Side-chain swaps in an antibody against a bacterial toxin

The surface that this antibody Fv covers on its target, a bacterial toxin, has two main parts. One is a set of strands carrying aromatic and aliphatic side chains, with charged residues nearby, and it lies under the heavy chain. The other is a lysine-rich helical stretch, met mostly by the light chain.

Target sequence: MKNFKWDEEKNKLLKKERGVSFEEILNSTFWGAEKHKTRKNQIVLLFEHEKYVWVVPCVVDDKFIFLKTMFPSRKYTKMLKSKEGAK

Starting antibody: VH: QVQLVQSGAEVKKPGSSVKVSCKASGGSFELYFFSWVRQAPGQGLEYLGWIFHLIGKTKYNEKFKGRVTITADKSTSTAYMELSSLRSEDTAVYYCARGGDEDSLVIGGLKYWGQGTMVTVSS VL: DVVMTQSPLSLPVTLGQPASISCRSSQSLQDSIGNNYLYWFQQRPGQSPRRLIYKNSNRDSGVPDRFSGSGSGTDFTLKISRVEAEDVGVYYCMQSYDQPITFGQGTKLEIK

Predicted complex (target, then binder):
Amino acid sequence: MKNFKWDEEKNKLLKKERGVSFEEILNSTFWGAEKHKTRKNQIVLLFEHEKYVWVVPCVVDDKFIFLKTMFPSRKYTKMLKSKEGAK
Amino acid sequence: QVQLVQSGAEVKKPGSSVKVSCKASGGSFELYFFSWVRQAPGQGLEYLGWIFHLIGKTKYNEKFKGRVTITADKSTSTAYMELSSLRSEDTAVYYCARGGDEDSLVIGGLKYWGQGTMVTVSS
Amino acid sequence: DVVMTQSPLSLPVTLGQPASISCRSSQSLQDSIGNNYLYWFQQRPGQSPRRLIYKNSNRDSGVPDRFSGSGSGTDFTLKISRVEAEDVGVYYCMQSYDQPITFGQGTKLEIK
Repeated sequence: MKNFKWDEEKNKLLKKERGVSFEEILNSTFWGAEKHKTRKNQIVLLFEHEKYVWVVPCVVDDKFIFLKTMFPSRKYTKMLKSKEGAK
Repeated sequence: QVQLVQSGAEVKKPGSSVKVSCKASGGSFELYFFSWVRQAPGQGLEYLGWIFHLIGKTKYNEKFKGRVTITADKSTSTAYMELSSLRSEDTAVYYCARGGDEDSLVIGGLKYWGQGTMVTVSS
Repeated sequence: DVVMTQSPLSLPVTLGQPASISCRSSQSLQDSIGNNYLYWFQQRPGQSPRRLIYKNSNRDSGVPDRFSGSGSGTDFTLKISRVEAEDVGVYYCMQSYDQPITFGQGTKLEIK
């Protein structure tokens, strides 16, 4: 398992402006992942946090997983609510 | 070219454990979901669970709760499935499978399959 | 668990004729943006399963265009427009909408 890394100044900004830090999102419910169509070392991680699906773009190398940013997604959140509604 | 090569057939006694390996080639091992599926002789397919090694996540079919453990080793590009407390009804071919690039967002695309590993449980 | 029910379970077909396999799920496999999380697999005698169709209607690379998937929600169909000798085997539908992933019972296609 690789070490997670991020820009700490960005992390603080995300916590202030969007209400969640990278530490908090990594401890949230893992929902899924999507590979970048053309870039082999890029992937988005999808987490459910406080009823929203958050998109976390990452760059992966041999040593670590770099978390670039995170944002809630209306599209993925709607998909999650649809599945929950089907129960 | 994606290839999944599994370990060889096993004969086990009831109450013991078996660990099946699945060595993957082609692509970045940790970036794909690896699933385990079994098929008892003359029967259909039964899903066991999955691993996403990049972030260390697993999920198991609750039918097998406490008996199935799925692990992975990035350095050898190998996924493992261990089934404990074996019974005769666990006699089956065990398959590993990996998703494809087109299986975005969804666990269990099952595009690529290993050759299968026969596990026979008998006294 | 989502129950997947296939029919028929045994399907004898004359070479060159069409074949149709039904798969029904105990709940909708369709999400709010229209995706159907339904998959079709072929297992030839003595072989591992091979994926034919993903997300209901998309053929995998290398799958002949005589195979097609259709339907939505709870009712799905795999069609083979003209059966070839190499199509003998067991066909499974699978859902990945809800966990655990579940399969249909299988449909054995035979040449009569």

Antibody residues carry the prefix H: for the heavy chain or L: for the light chain, and residues without a prefix belong to the toxin. Numbering runs sequentially along each chain instead of following an antibody scheme. All structures and binding effects described here are computed by a model, and none is measured at the bench. Each design makes one swap in the incumbent, the best design so far, which at first is the starting antibody.

The first design carries L:Y97Q in CDR-L3. L:Tyr97 rests against Lys83 and Ala86 in the toxin's helical stretch and hydrogen-bonds to the backbone of Ser82 and Lys83. Predicted binding is about the same, so the swap is not kept. Glutamine still lies against Lys83 but loses the hydrogen bonds and the Ala86 contact, which suggests that these add little net benefit.

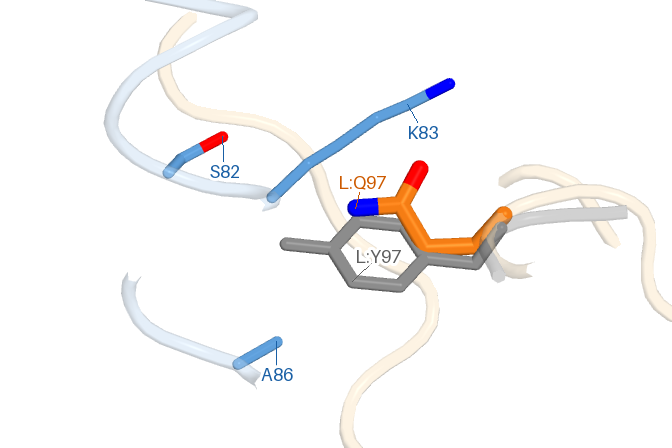
The L:Y97Q swap beside Ser82, Lys83 and Ala86, with the old side chain in gray, the new one in orange and toxin residues in blue. The close-ups each come from a single predicted structure, whose polar contacts are dashed; a bond that most other predictions lack is treated as absent in the text.

In CDR-L1, L:Y37K puts a lysine in place of a tyrosine that only grazes Met79. Predicted affinity hardly moves, and the incumbent stays. The lysine finds no lasting partner on the toxin, and the backbone of L:Ser32 loses its hydrogen bond to Ser82, apparently at little cost.

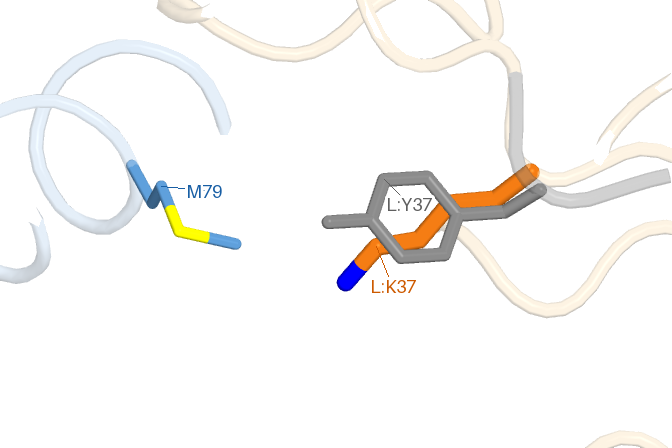
The L:Y37K swap, shown with toxin Met79.

L:Y37W replaces the same tyrosine, at the fringe of Met79, with a larger aromatic ring. This design also performs on a par with the incumbent in silico and is set aside. Tryptophan settles against Met79 and Lys83, and the backbone of L:Ser96 gains a hydrogen bond to Lys83. However, L:Asp98 now sits near Glu84, and repulsion between these acids may offset the added contact.

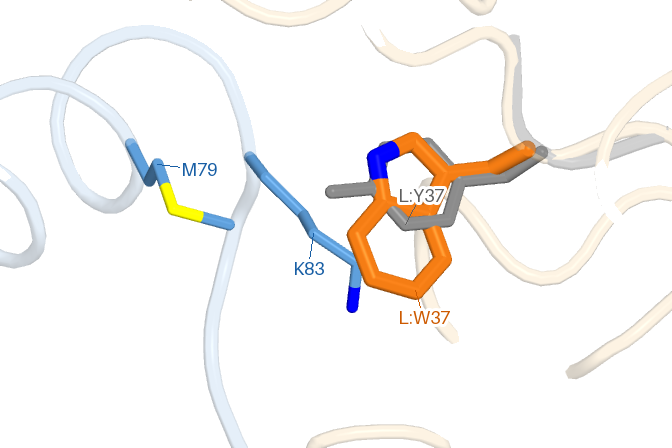
The L:Y37W swap, shown with toxin Met79 and Lys83.

L:Q30L exchanges a polar CDR-L1 residue that brushes Ser82 for a hydrophobic one. Predicted binding is essentially unchanged, so glutamine remains. Leucine is just as marginal a contact, although H:Ser104 picks up a contact with Lys35 elsewhere. This side chain is probably too peripheral for its polarity to matter much.

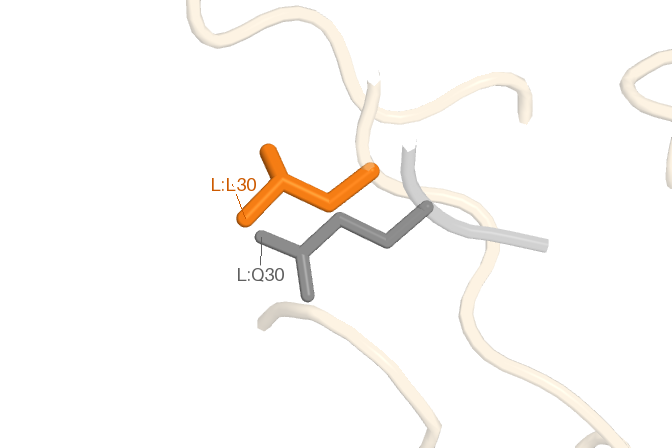
The L:Q30L swap, with no toxin residue near enough to be drawn.

In CDR-H2, H:F52V shortens a side chain whose ring nestles among Phe30, Ala33 and Ile43 on the toxin's strands. Predicted affinity falls sharply, and the swap is dropped. The model cannot place this antibody on the toxin with confidence, so there are no new contacts to interpret. Valine is hydrophobic too, but it likely lacks the reach and broad face needed to cover this patch.

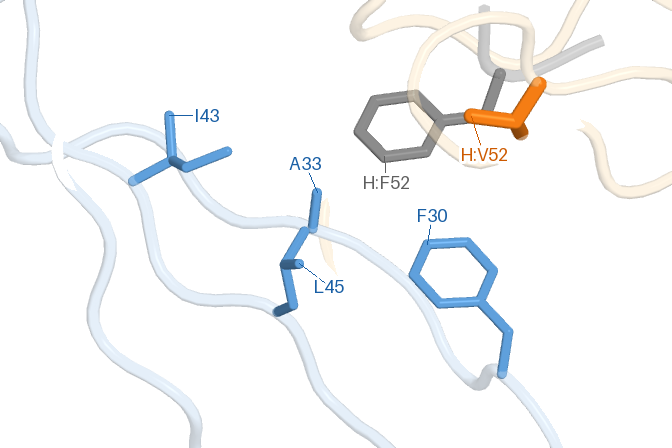
The H:F52V swap, shown with toxin Phe30, Ala33, Ile43 and Leu45.

H:Y32W alters a CDR-H1 tyrosine that both lies against Lys35 and hydrogen-bonds to it. The result is a near tie in predicted binding, which leaves the incumbent in place. Tryptophan keeps the packing without the hydrogen bond, while the backbone of H:Leu31 bonds to Lys35 instead. The backbone-to-backbone hydrogen bond between H:Leu105 and Ala33 also disappears. Gains and losses plausibly come close to cancelling.

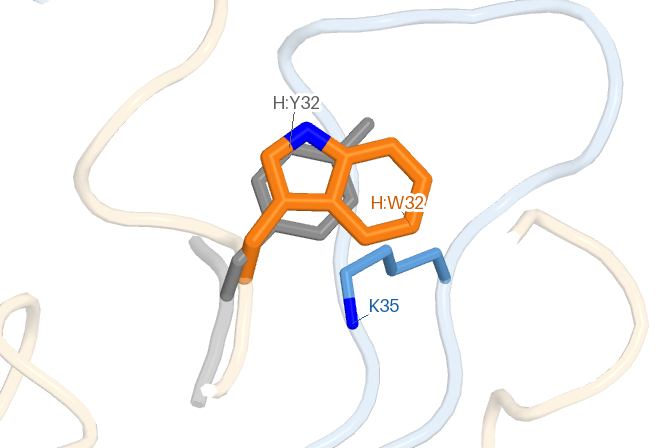
The H:Y32W swap, shown with toxin Lys35.

H:K57M takes a CDR-H2 lysine that leans on Phe30 and substitutes an uncharged side chain of similar length. The design underperforms in silico and is not carried forward. Methionine still leans on Phe30, while over in the light chain L:Tyr97 loses its hydrogen bond to the backbone of Lys83. The local contacts do not explain the decline.

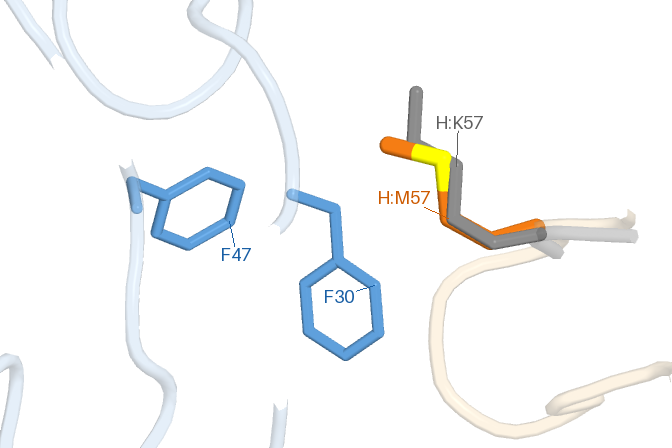
The H:K57M swap, shown with toxin Phe30 and Phe47.

With H:K57G, the side chain that meets Phe30 is removed altogether. Predicted affinity stays roughly level, and the lysine is retained. Glycine scarcely reaches Phe30, and contacts shift across the interface: H:Phe33 meets Gly32, and L:Tyr37 and L:Tyr97 meet Met79. In exchange, H:Glu30 stops packing against Lys2, and the hydrogen bonds from H:Leu105 to Ala33 and from L:Ser32 to Lys78 are lost. Since glycine is tolerated, loss of the positive charge alone is unlikely to account for the methionine result.

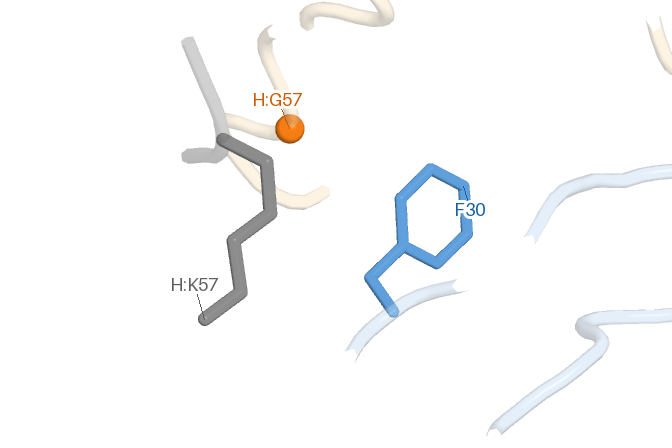
The H:K57G swap, shown with toxin Phe30.

L:D31K reverses the charge of a CDR-L1 aspartate that makes only glancing contact with Met79 and Ser82. There is no clear change in predicted binding, and the incumbent holds. The lysine makes no consistent contact, and neighbouring L:Ser32 lets go of Lys78 and Ser82. In this background, those serine contacts seem dispensable.

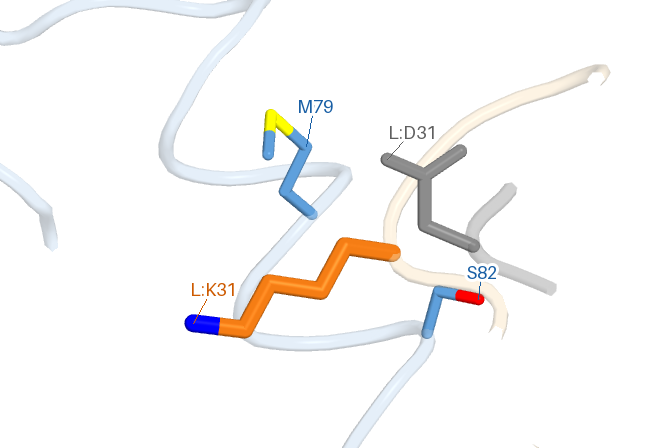
The L:D31K swap, shown with toxin Met79 and Ser82.

H:G56D adds an acidic side chain in CDR-H2, where glycine just skims Met1. Predicted binding is stronger, and this design becomes the incumbent. The aspartate has no stable contact with the toxin, and H:Ile55 loses its contact with Leu45, so the contacts offer no explanation. An effect on loop shape or a longer-range attraction to the toxin's lysines is possible, but both are conjecture.

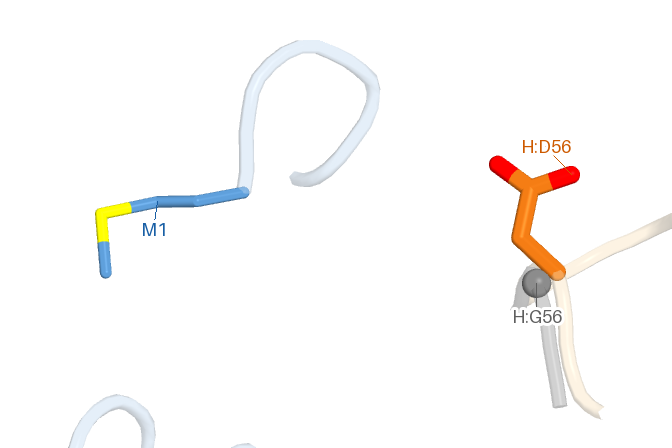
The H:G56D swap, shown with toxin Met1.

On top of H:G56D, the swap H:F52P replaces the ring that now touches Phe30, Ala33, Ile43 and Leu45. The design underperforms in silico by a wide margin, so phenylalanine stays. No reliable binding arrangement emerges. Proline may distort the loop, but because valine fares similarly, the simpler inference is that both leave the hydrophobic patch unfilled.

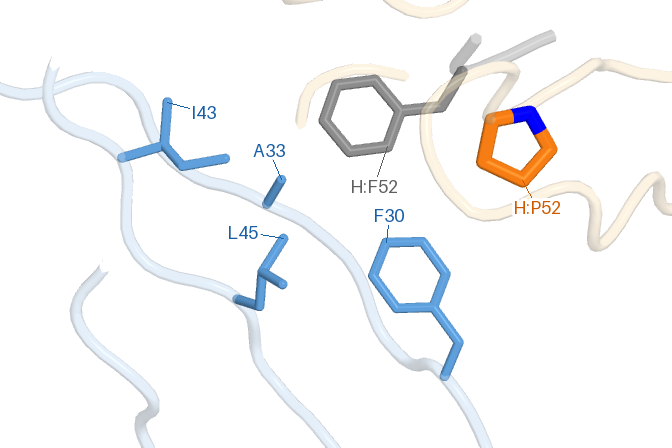
The H:F52P swap, shown with toxin Phe30, Ala33, Ile43 and Leu45.

H:Y32N puts a small amide in place of the CDR-H1 tyrosine, which in the current incumbent rests on Lys35 without a hydrogen bond. Predicted affinity rises, and the new incumbent carries both H:G56D and H:Y32N. Asparagine hydrogen-bonds to Lys35 and H:Leu31 gains a contact with Ile43, although the positive H:Arg98 also ends up near Lys35. Taken with the neutral tryptophan result, this suggests that a compact hydrogen-bond acceptor suits the toxin's lysine better than aromatic bulk does.

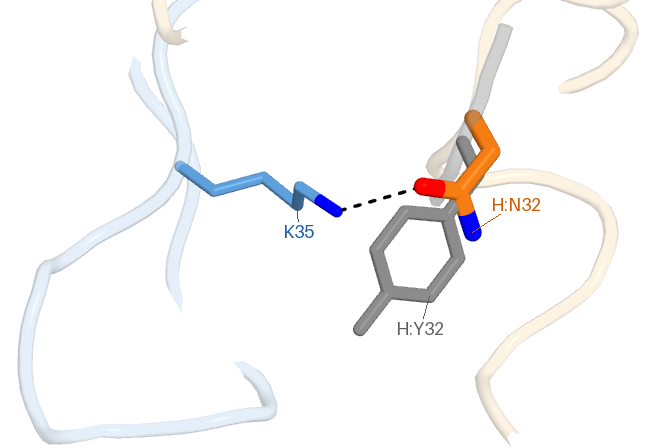
The H:Y32N swap, shown with toxin Lys35.

Next door, H:F33Y adds a hydroxyl to a ring that sits against Phe30 and Ala33. Predicted binding is weaker, and the swap is discarded. Tyrosine hydrogen-bonds to the backbone of Ala33 but gives up the ring's packing, while H:Glu30 and H:Asp56 gain contacts with Lys2 and Met1, respectively. Accommodating the hydroxyl probably displaces the ring, trading valuable nonpolar contact for a hydrogen bond that must compete with water.

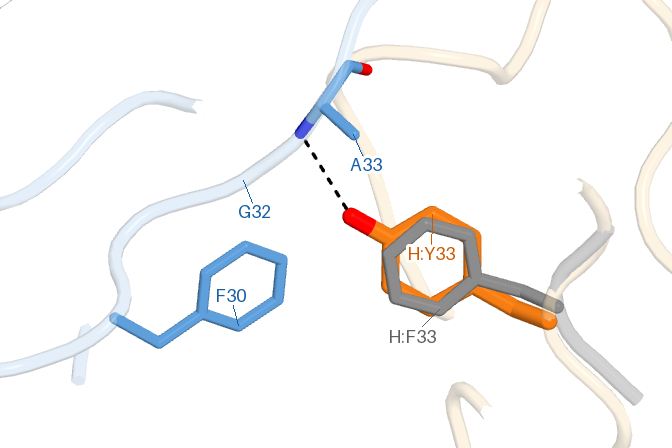
The H:F33Y swap, shown with toxin Phe30, Gly32 and Ala33.

Back in CDR-L1, L:I33D introduces an acid where isoleucine contacts Lys75 and Met79. This design outperforms the incumbent in silico and replaces it, keeping both earlier heavy-chain swaps. Aspartate stays against Lys75 and forms a salt bridge with it, while L:Tyr37 and L:Tyr97 take over the contact with Met79. Elsewhere, H:Asp56 meets Met1, H:Leu31 leaves Ile43 and L:Ser32 releases Lys78. The likely benefit is that the lysine's charge gains a partner while the methionine remains covered.

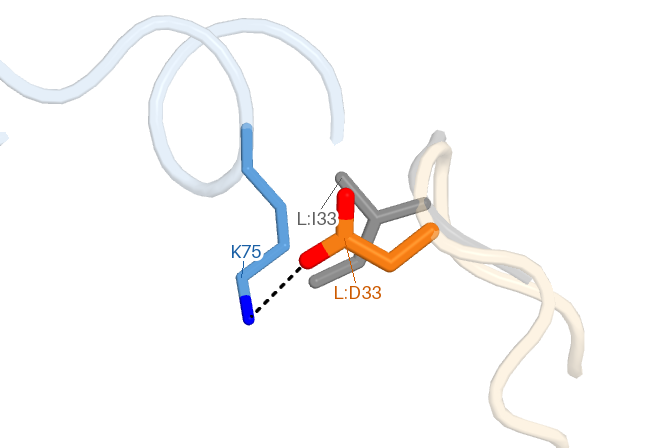
The L:I33D swap beside toxin Lys75, with the previous antibody laid onto the new pose.

H:I107G strips the side chain from a CDR-H3 isoleucine that has no persistent contact with the toxin. Predicted affinity is much the same, and the swap is not adopted. Glycine does not engage the toxin either, which suggests that this side chain does little for the interface despite its place in CDR-H3.

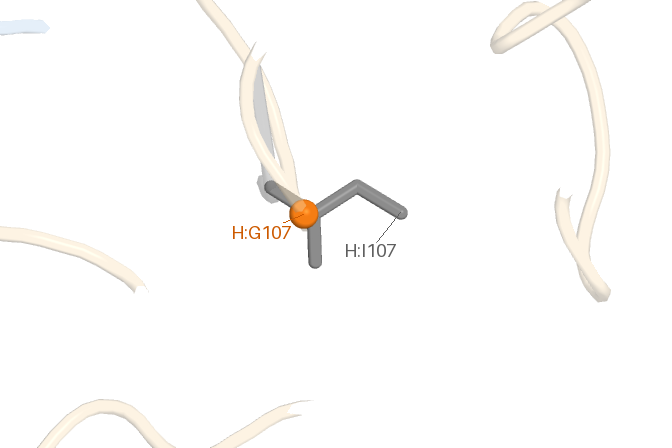
The H:I107G swap, with no toxin residue near enough to be drawn.

The best design overall combines H:G56D, H:Y32N and L:I33D. Its predicted binding is far stronger than that of the starting antibody, and its interface is modelled with confidence.

Best design: VH: QVQLVQSGAEVKKPGSSVKVSCKASGGSFELNFFSWVRQAPGQGLEYLGWIFHLIDKTKYNEKFKGRVTITADKSTSTAYMELSSLRSEDTAVYYCARGGDEDSLVIGGLKYWGQGTMVTVSS VL: DVVMTQSPLSLPVTLGQPASISCRSSQSLQDSDGNNYLYWFQQRPGQSPRRLIYKNSNRDSGVPDRFSGSGSGTDFTLKISRVEAEDVGVYYCMQSYDQPITFGQGTKLEIK

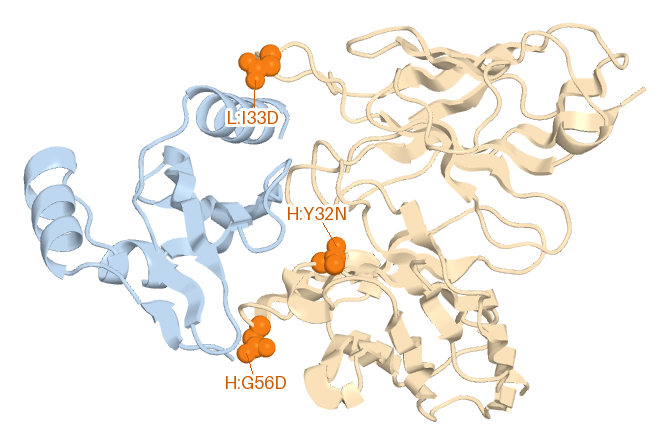
The whole final complex, with the toxin in pale blue, the antibody in pale orange and the side chains introduced by H:Y32N, H:G56D and L:I33D as orange spheres.

Against this toxin, the predictions favor an aromatic core over the hydrophobic strand surface formed by Phe30, Ala33, Ile43 and Leu45. H:Phe52 is the most sensitive position tested, and H:Phe33 does better without a hydroxyl. H:Trp50, H:Leu54, H:Ile55, H:Leu105 and H:Val106 extend the nonpolar contact in the model, though no swap tests them.

Around that core, the predictions favor short polar or acidic partners for the toxin's lysines. H:Asn32 hydrogen-bonds to Lys35 alongside a salt bridge from H:Asp101, and H:Glu30 pairs with Lys2. L:Asp33 pairs with Lys75, as does L:Asp31, whose tolerance of a charge reversal is seen only before that bridge forms. Aspartate is also preferred to glycine at H:56, for reasons that remain unclear.

The swaps tried at L:30, L:37, L:97 and H:107 make little predicted difference, even where they add contacts. The changes to avoid are small side chains such as valine or proline at H:52, tyrosine at H:33 and methionine at H:57. Predicted binding is strongest when phenylalanine rings cover the strands, a small amide meets Lys35 and an acid meets Lys75.